The target is a MoaD family protein from Archaea.

Target sequence: MGVHVMVKVKVKFFASLRDKYKVREVEVDCDGGLESLMHSLDSKVKGVRRDLFDDEKRTVKDNVLFLLNGVNVKTMKEPIRFKDGDIVSIFPPIAGG

Starting antibody Fv, numbered sequentially along each chain: VH: EVQLVQSGAEVKKPGSSVKVSCKASGGNFSTSIINWVRQAPGQGLEWMGGILVVFGNTNYAQKFQGRVTITADESTSTAYMELSSLRSEDTAVYFCARMGFEDPDNAFIWGQGTMVTVSS VL: QSVLTQPPSASGTPGLRVTISCSGSSSIIEKNDVNWYQHLPGTAPKLLIHSDDKRPSGVPDRFSGSKSGTSASLAISGLQSEDEADYYCAAVEYDKLGQVFGGGTKLTVL

In silico complex, binder last:
């Protein structure tokens, strides 16, 4: 049902990612899936997929805080399905104390 | 609607410690940064430290390093600030403040404040 | 000495416009989101402006923020008696898990 419908997602970068990518936020279109989002995001922000996505686990890296409308995606039981107007917030890897 | 509710006022003797609680309701406590900020009589807002709840990382203002400990309990959605070796100049209203990552209406919310009086 | 400098006081006449400045270094003001808080004694501080110039829901449009270079500004138009309060700018330092506050400005409405 949603494979022909692109959704618009706003992606916000926080902390050191703002310096690294030199943007605070971007808007991207995707098919609703996480890999589609990461592909679209990488085309606008070079290197973001390599930096933040774990290709072996096919999800975001363990110590990256990746929030969908404030909810940590690693606590979700179902695969991510983005909707039009969704806000993604990304906080960089945090070194242990 | 995010709310932060703090523990009640305290009167303490010099040399003792105080532990102030900050209970969150609504929003995503785990994925927030909780700040502690104080205001002494006649003074401005003074940042003491913060915690990124989900990972437990803390950062403290240099002035309070060694005297302040900030913790969080995800099971009760409660943050704590403990200040040790209290002096009369620690008399202040202590606020917790949330820095969230969702929409701005809920991202920067403050608790009601906790008066701590250090009397000799 | 505060890293962010605000005038300690300001005054204005009902119905007119007042501005409150907040200055710092480029590494603080230019690099970070700037928030403004209204603080009435005995209450919790309230967010008026976030992300330099954006208003959250419920904040009247007579409050506006701006940022240029090493300076940020809060403007209040159509000044009302209930606007009498303390006003703080804050630079949001996510990488340091905190905020850098200005010294505060006590606004008096005549």
């Amino acid at each position: 049902m949603g494979v022909h419908v692109m959704v618009k997602v706003k992606v916000k970068f926080f902390a050191s990612l703002r310096d690294k990518y030199k943007v605070r936020e971007v808007e991207v279109d995707c098919d609703g899936g996480l890999e589609s989002l990461m592909h679209s995001l990488d085309s606008k922000v070079k290197g973001v997929r390599r930096d933040l996505f774990d290709d072996e686990k096919r999800t975001v890296k363990d110590n990256v805080l990746f929030l969908l409308n404030g909810v940590n995606v690693k606590t979700m039981k179902e695969p991510i399905r983005f909707k039009d107007g969704d806000i993604v917030s990304i906080f960089p890897p945090i070194a242990g104390g | 609607e995010v709310q932060l509710v703090q523990s009640g006022a305290e009167v303490k003797k010099p040399g003792s410690s105080v532990k102030v609680s900050c209970k969150a309701s609504g929003g995503n406590f785990s994925t927030s940064i909780i700040n502690w900020v104080r205001q002494a009589p006649g003074q401005g807002l003074e940042w003491m430290g913060g915690i990124l709840v989900v990972f437990g990382n803390t950062n403290y203002a240099q002035k309070f390093q060694g005297r302040v400990t900030i913790t969080a309990d995800e099971s009760t959605s409660t943050a704590y600030m403990e200040l040790s070796s209290l002096r009369s100049e620690d008399t202040a209203v202590y606020f917790c403040a949330r820095m969230g990552f969702e929409d701005p209406d809920n991202a920067f919310i403050w608790g009601q404040g906790t008066m701590v009086t250090v009397s000799s | 000495q505060s890293v962010l400098t605000q005038p300690p006081s300001a005054s204005g006449t009902p119905g007119l416009r007042v501005t409150i400045s907040c200055s710092g270094s480029s590494s603080i003001i230019e690099k970070n989101d700037v928030n403004w808080y209204q603080h009435l004694p005995g209450t919790a501080p309230k967010l008026l402006i976030h992300s330099d110039d954006k208003r959250p829901s419920g904040v009247p449009d007579r409050f506006s923020g701006s940022k240029s270079g090493t300076s940020a500004s809060l403007a209040i138009s159509g000044l009302q008696s209930e606007d009498e309060a303390d006003y703080y700018c804050a630079a949001v330092e996510y990488d340091k898990l905190g905020q850098v506050f200005g010294g505060g400005t006590k606004l008096t409405v005549l």

All structures and effects on binding described here are computational predictions, not laboratory measurements.

The first trial makes heavy V54I in CDR-H2, and predicted affinity is essentially unchanged. Valine rests against target L65, and the longer isoleucine keeps that contact while also reaching target N72. Heavy F55 gains contact with target L65, but heavy N28 loses its hydrogen bond to the target G70 backbone and heavy N57 no longer packs against target I94. These gains and losses may cancel. The starting design remains the current lead.

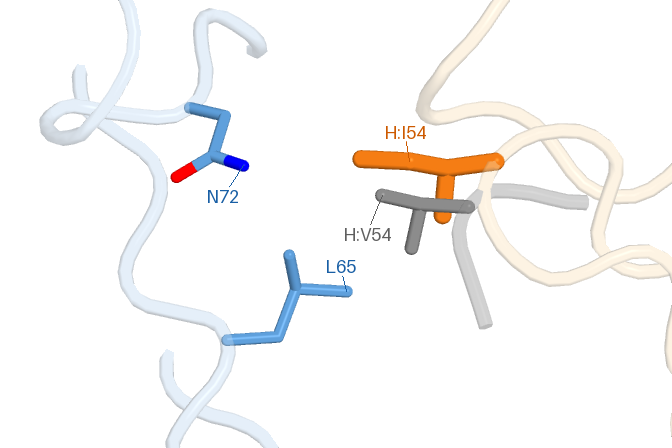
Heavy V54I beside target L65 and N72, with the old side chain in gray, the new one in orange and target residues in blue. Here and below, any dashes link polar atoms that lie close in one sampled model; some don't hold up in repeat predictions, and the text doesn't count them.

With heavy V54D at the same position, predicted affinity falls sharply. Aspartate trades the packing against target L65 for a hydrogen bond to target N72. Although heavy F55 picks up target L65, heavy F101 loses its backbone hydrogen bond to target S89. Since isoleucine is tolerated, the site probably prefers a nonpolar side chain, and the new bond may not repay the cost of placing a charge beside leucine.

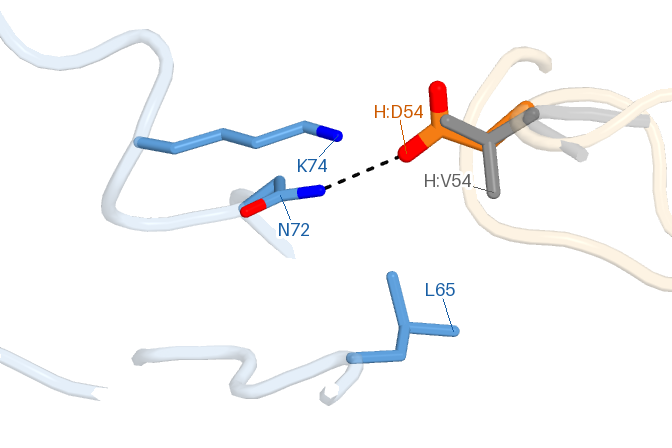
Heavy V54D with target L65, N72 and K74.

The next trial combines heavy F55Y in CDR-H2, light V34L in CDR-L1 and light Y94W in CDR-L3, and comes out ahead in the prediction. Heavy Y55 keeps the contact with target I94 and adds target L65. Light W94 covers target F14 and A15, as tyrosine does, but gives up target F91. Light position 34 has no stable target contact with either side chain, and heavy N57 loses a hydrogen bond to the target A95 backbone. The larger aromatics may fit these nonpolar surfaces better, though no single mutation can be credited. All three are carried forward in the current lead.

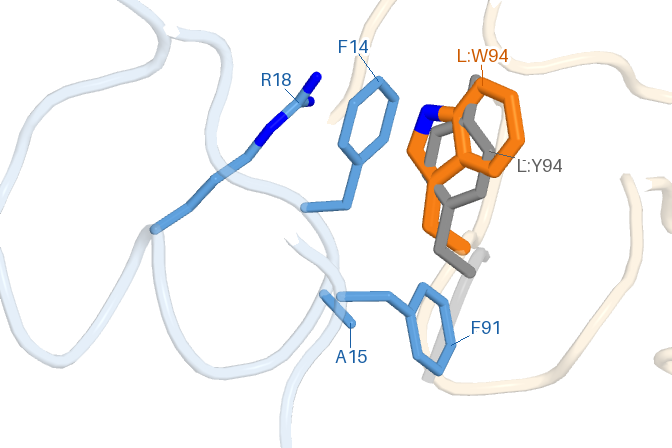
Light Y94W with target F14, A15, R18 and F91.

Heavy N57D, in CDR-H2, gives a poorer predicted binder than the current lead. Asparagine and aspartate both only graze target I94, so the contacts do not explain the drop. One possibility is that a negative charge is unwelcome near this nonpolar patch.

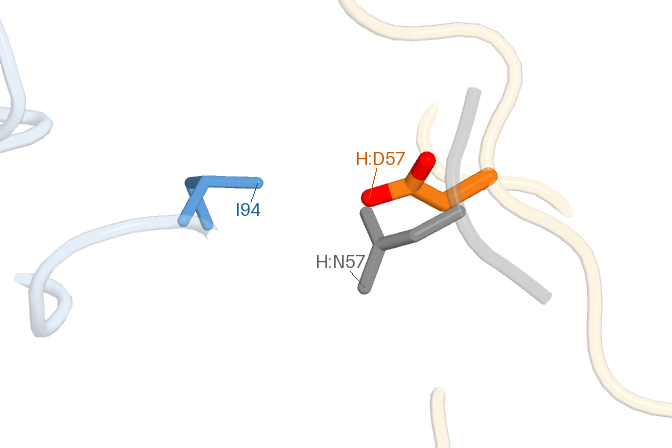
Heavy N57D next to target I94.

Light L97Y, in CDR-L3, comes out about level in the prediction and is not kept. Leucine makes only marginal contact with target F91, and tyrosine does no more. The added ring and hydroxyl appear to find no useful partner.

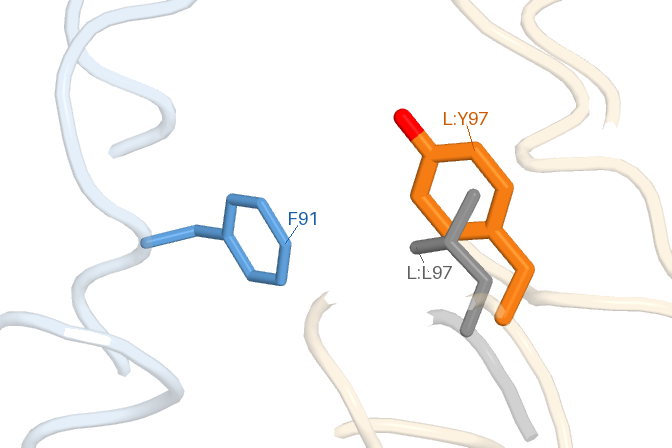
Light L97Y next to target F91.

When light K31Q and D33E in CDR-L1 are made together with light W94Y, predicted affinity falls steeply. Light K31 hydrogen-bonds through its backbone to target R24, which glutamine merely brushes. Light D33 forms salt bridges with target R18 and R24, whereas the longer glutamate holds only R18. Tyrosine at light 94 keeps target F14 but loses A15, and the heavy F101 backbone bond to target S89 also goes. A weaker hold on target R24 plausibly contributes, but the effects cannot be separated.

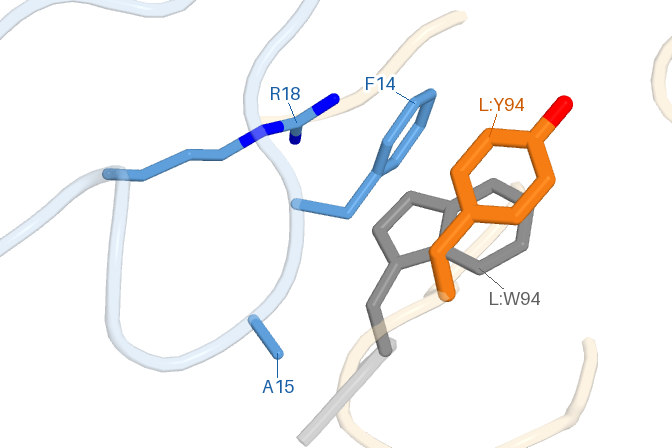
Light W94Y with target F14, A15 and R18.

Light W94F, made alone, comes out behind the current lead in the prediction. Phenylalanine stays on target F14 but exchanges target A15 for F91. Heavy F101 now packs against target S89 instead of hydrogen-bonding to it. The broader tryptophan ring may be better at spanning target F14 and A15 in a pose that preserves that bond, and light W94 is retained.

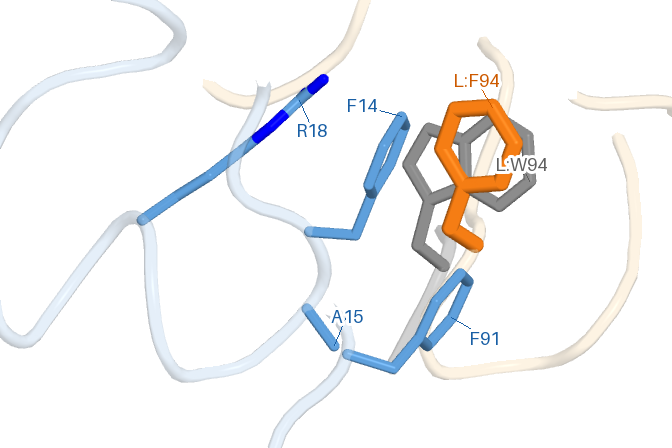
Light W94F among target F14, A15, R18 and F91.

Combining heavy T31K in CDR-H1, heavy N57Y and heavy F101Q in CDR-H3 yields a far poorer predicted binder. In the current lead, heavy T31 lies against target L67 and hydrogen-bonds to the target G70 backbone, while heavy N57 skims target I94. Heavy F101 sits against target F14, L67 and F91 and bonds through its backbone to target S89. The variant cannot be placed reliably on the target, so its new contacts are unknown. Removing an aromatic ring from a hydrophobic patch and replacing a compact threonine with a long, charged lysine are both plausible causes.

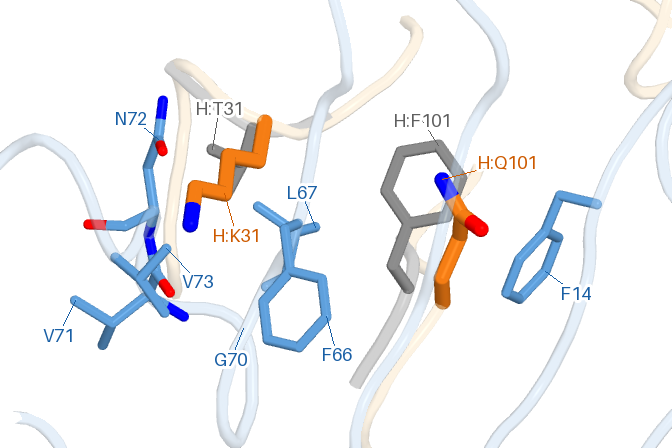
Heavy F101Q and T31K, laid onto the earlier design's pose, near target F14, L67, G70 and N72.

Heavy E102S changes CDR-H3, and predicted affinity rises. Glutamate has only glancing contact with target N69 and G70. Serine packs against target N69 and hydrogen-bonds to target S89 and the target G70 backbone, while its own backbone bonds to target K12. A small hydroxyl side chain seems to fit a polar niche that the longer, charged glutamate cannot use. This variant becomes the current lead.

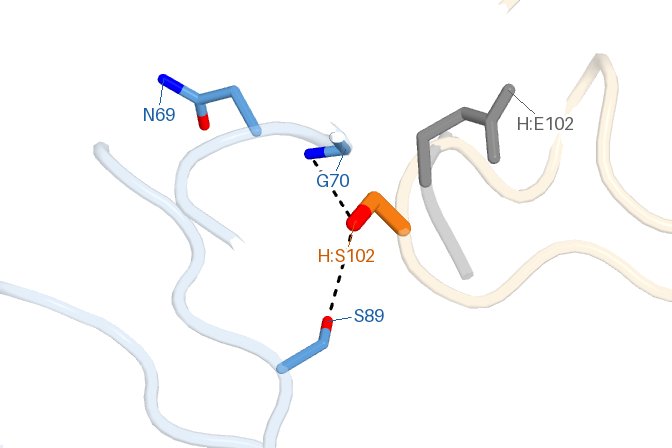
Heavy E102S with target N69, G70 and S89.

A trial of heavy N28T and T31S in CDR-H1 with light D52P in CDR-L2 comes out far behind in the prediction. Heavy T28 packs against target G70 and bonds to its backbone, where asparagine makes little contact. Heavy S31 preserves threonine's contacts with target L67 and G70. Proline, however, removes the light D52 salt bridge to target R24, and light E30 loses its backbone bond to the same arginine. The lost contacts point toward light D52P, which could also distort its loop, but that mutation is not tested alone.

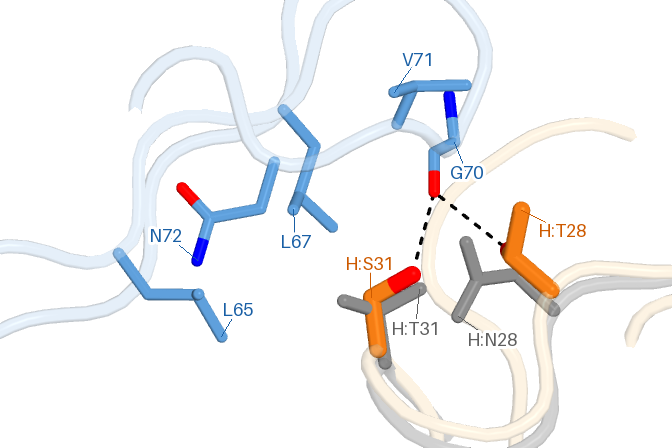
Heavy T31S and N28T with target L67, G70, V71 and N72.

Heavy Y55W produces a better predicted binder. In the current lead, tyrosine packs only against target I94. Tryptophan keeps that contact and extends across target N63, V64, L65, P92 and P93. Its large, flat ring system probably buries more surface by bridging these two stretches of the target, and prolines are good partners for an aromatic face. The mutation joins the current lead.

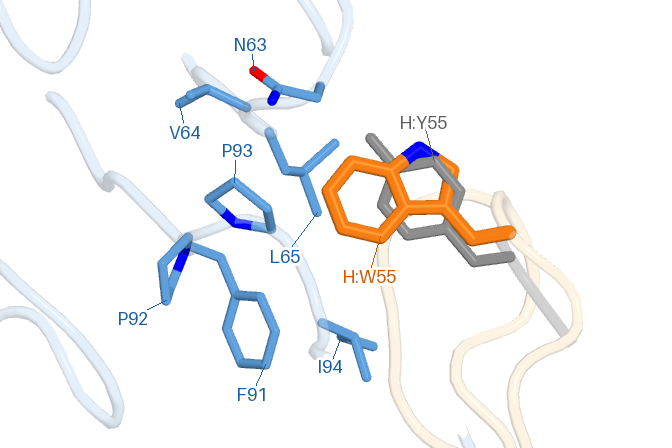
Heavy Y55W with target N63, V64, L65, P92, P93 and I94.

With light K31F, predicted affinity falls. The backbone hydrogen bond to target R24 is lost, leaving only a faint contact. Because that bond comes from the main chain, lysine may act indirectly by positioning the loop. Its charge may also suit target D19, with which it forms a salt bridge in the starting design.

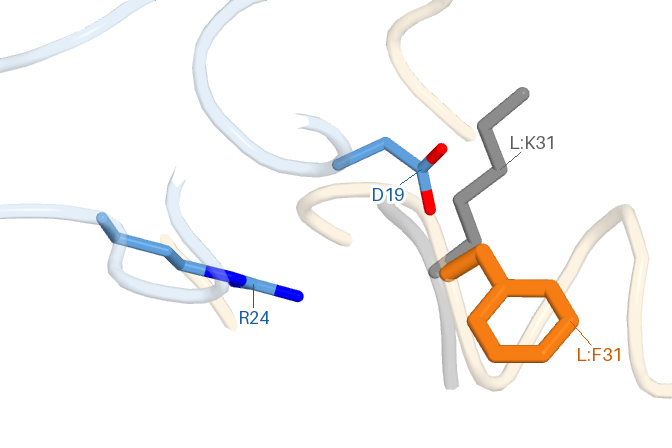
Light K31F near target D19 and R24.

Heavy L52M, in CDR-H2, comes out behind in the prediction. Both side chains pack against target F91, but heavy W55 gains target F91 while losing target N63 and V64. The branched leucine may help seat the tryptophan in a way that the more flexible methionine does not.

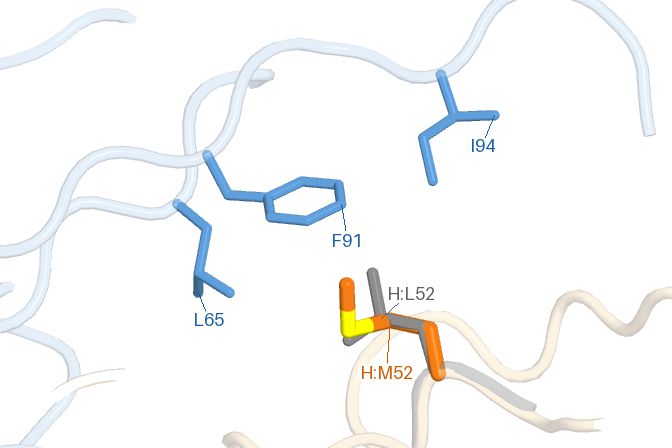
Heavy L52M with target L65, F91 and I94.

Heavy F101V makes a much poorer predicted binder. Valine retains target F14, L67 and F91 and the backbone bond to target S89, and adds packing against that serine, but it no longer reaches target L65. Heavy L52 also loses target F91, and heavy W55 loses target P92 and I94. The phenyl ring probably fills this hydrophobic patch more completely and supports the packing of its neighbors.

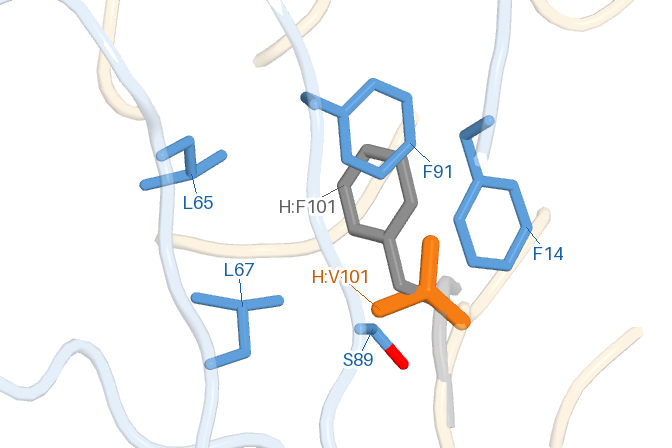
Heavy F101V among target F14, L65, L67, S89 and F91.

Predicted affinity falls by a wide margin when heavy T31S, heavy S102K and light L97F are combined. Heavy S31 keeps target L67 but loses target N72 and the bond to the target G70 backbone. Heavy K102 keeps its backbone bond to target K12 and lies against target N69 and G70, yet lacks serine's hydrogen bonds to G70 and S89. Light F97 turns marginal contacts with target F91 and I94 into packing, while heavy W55 loses target P92. The lost hydrogen bonds likely outweigh the added packing, though each mutation's share is unknown.

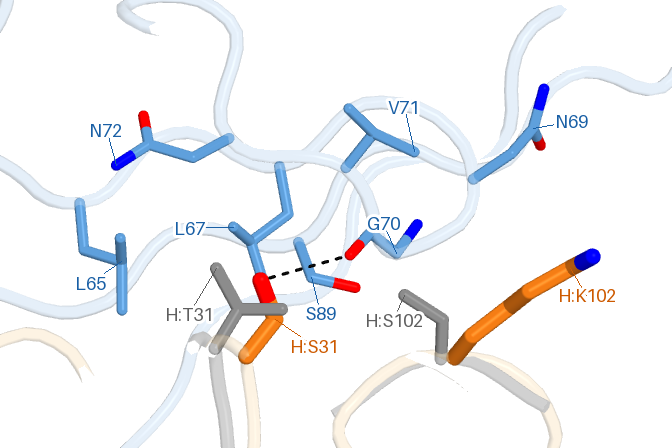
Heavy S102K and T31S with target L67, N69, G70, N72 and S89.

Heavy N57R leaves predicted affinity about where it was, and the current lead stands. Arginine rests against target I94, as asparagine does. Heavy W55 exchanges target V64 for F91, and light N32 gains a backbone bond to target R24. Taken with heavy N57D, this suggests that the position accepts a positive charge more readily than a negative one, although the two trials start from different leads.

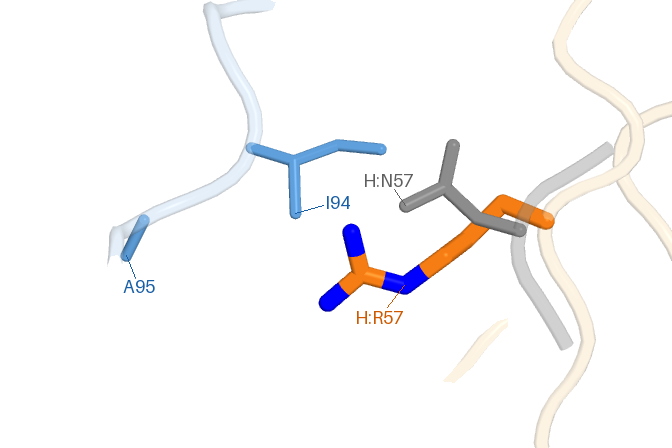
Heavy N57R beside target I94 and A95.

Light K31M is a poorer predicted binder than the current lead. The backbone bond to target R24 gives way to a slight touch, and heavy W55 loses target P92. Methionine resembles lysine in shape but, like phenylalanine, is uncharged, which supports the inference that the positive charge matters here.

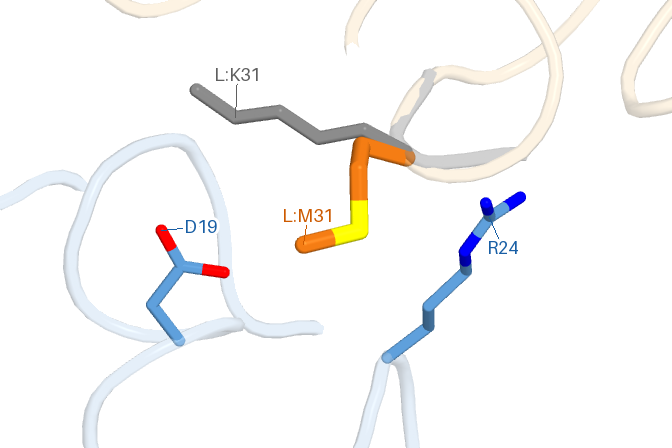
Light K31M near target D19 and R24.

The best design overall carries heavy F55W (by way of tyrosine), heavy E102S, light V34L and light Y94W. It comes out far ahead of the starting design in the prediction, and its interface is modelled with confidence.

Final sequence: VH: EVQLVQSGAEVKKPGSSVKVSCKASGGNFSTSIINWVRQAPGQGLEWMGGILVVWGNTNYAQKFQGRVTITADESTSTAYMELSSLRSEDTAVYFCARMGFSDPDNAFIWGQGTMVTVSS VL: QSVLTQPPSASGTPGLRVTISCSGSSSIIEKNDLNWYQHLPGTAPKLLIHSDDKRPSGVPDRFSGSKSGTSASLAISGLQSEDEADYYCAAVEWDKLGQVFGGGTKLTVL

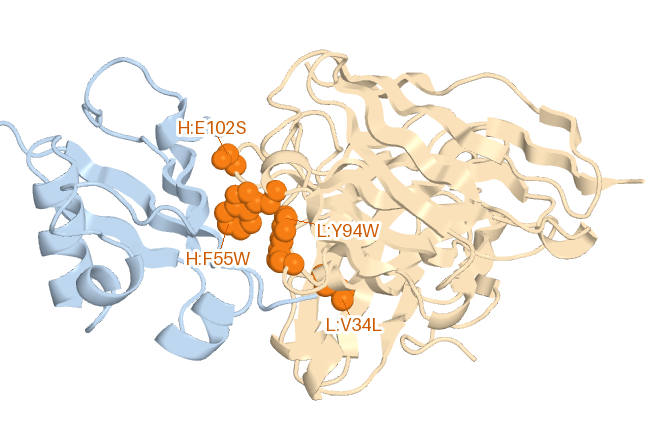
The whole final complex, with the target in pale blue, the binder in pale orange and side chains that differ from the start as orange spheres.

Against this target, the predictions favor large aromatics on the hydrophobic face, with well-fitted polar residues around it. Heavy 101 does best as phenylalanine against target F14, L65, L67 and F91, and heavy 55 as tryptophan spanning target N63 to L65 and P92 to I94. Tryptophan at light 94 covers target F14 and A15 and is preferred to phenylalanine. Leucine at heavy 52 and valine or isoleucine at heavy 54 complete the nonpolar surface.

At the polar edges, the predictions favor serine at heavy 102 for hydrogen bonds to target G70 and S89. They also support keeping heavy T31 beside target L67 and G70, and light D33 and D52 paired with the target's arginines (D33 with R18 and R24, D52 with R24), although these three binder residues are changed only in combinations. Light 31 does best as lysine. Heavy 57 tolerates arginine and light 97 tolerates tyrosine, without predicted gain. The changes to avoid are aspartate at heavy 54 or 57, methionine at heavy 52, a smaller side chain at heavy 101, a long charged one at heavy 102, and mutations that loosen the light chain's hold on target R24.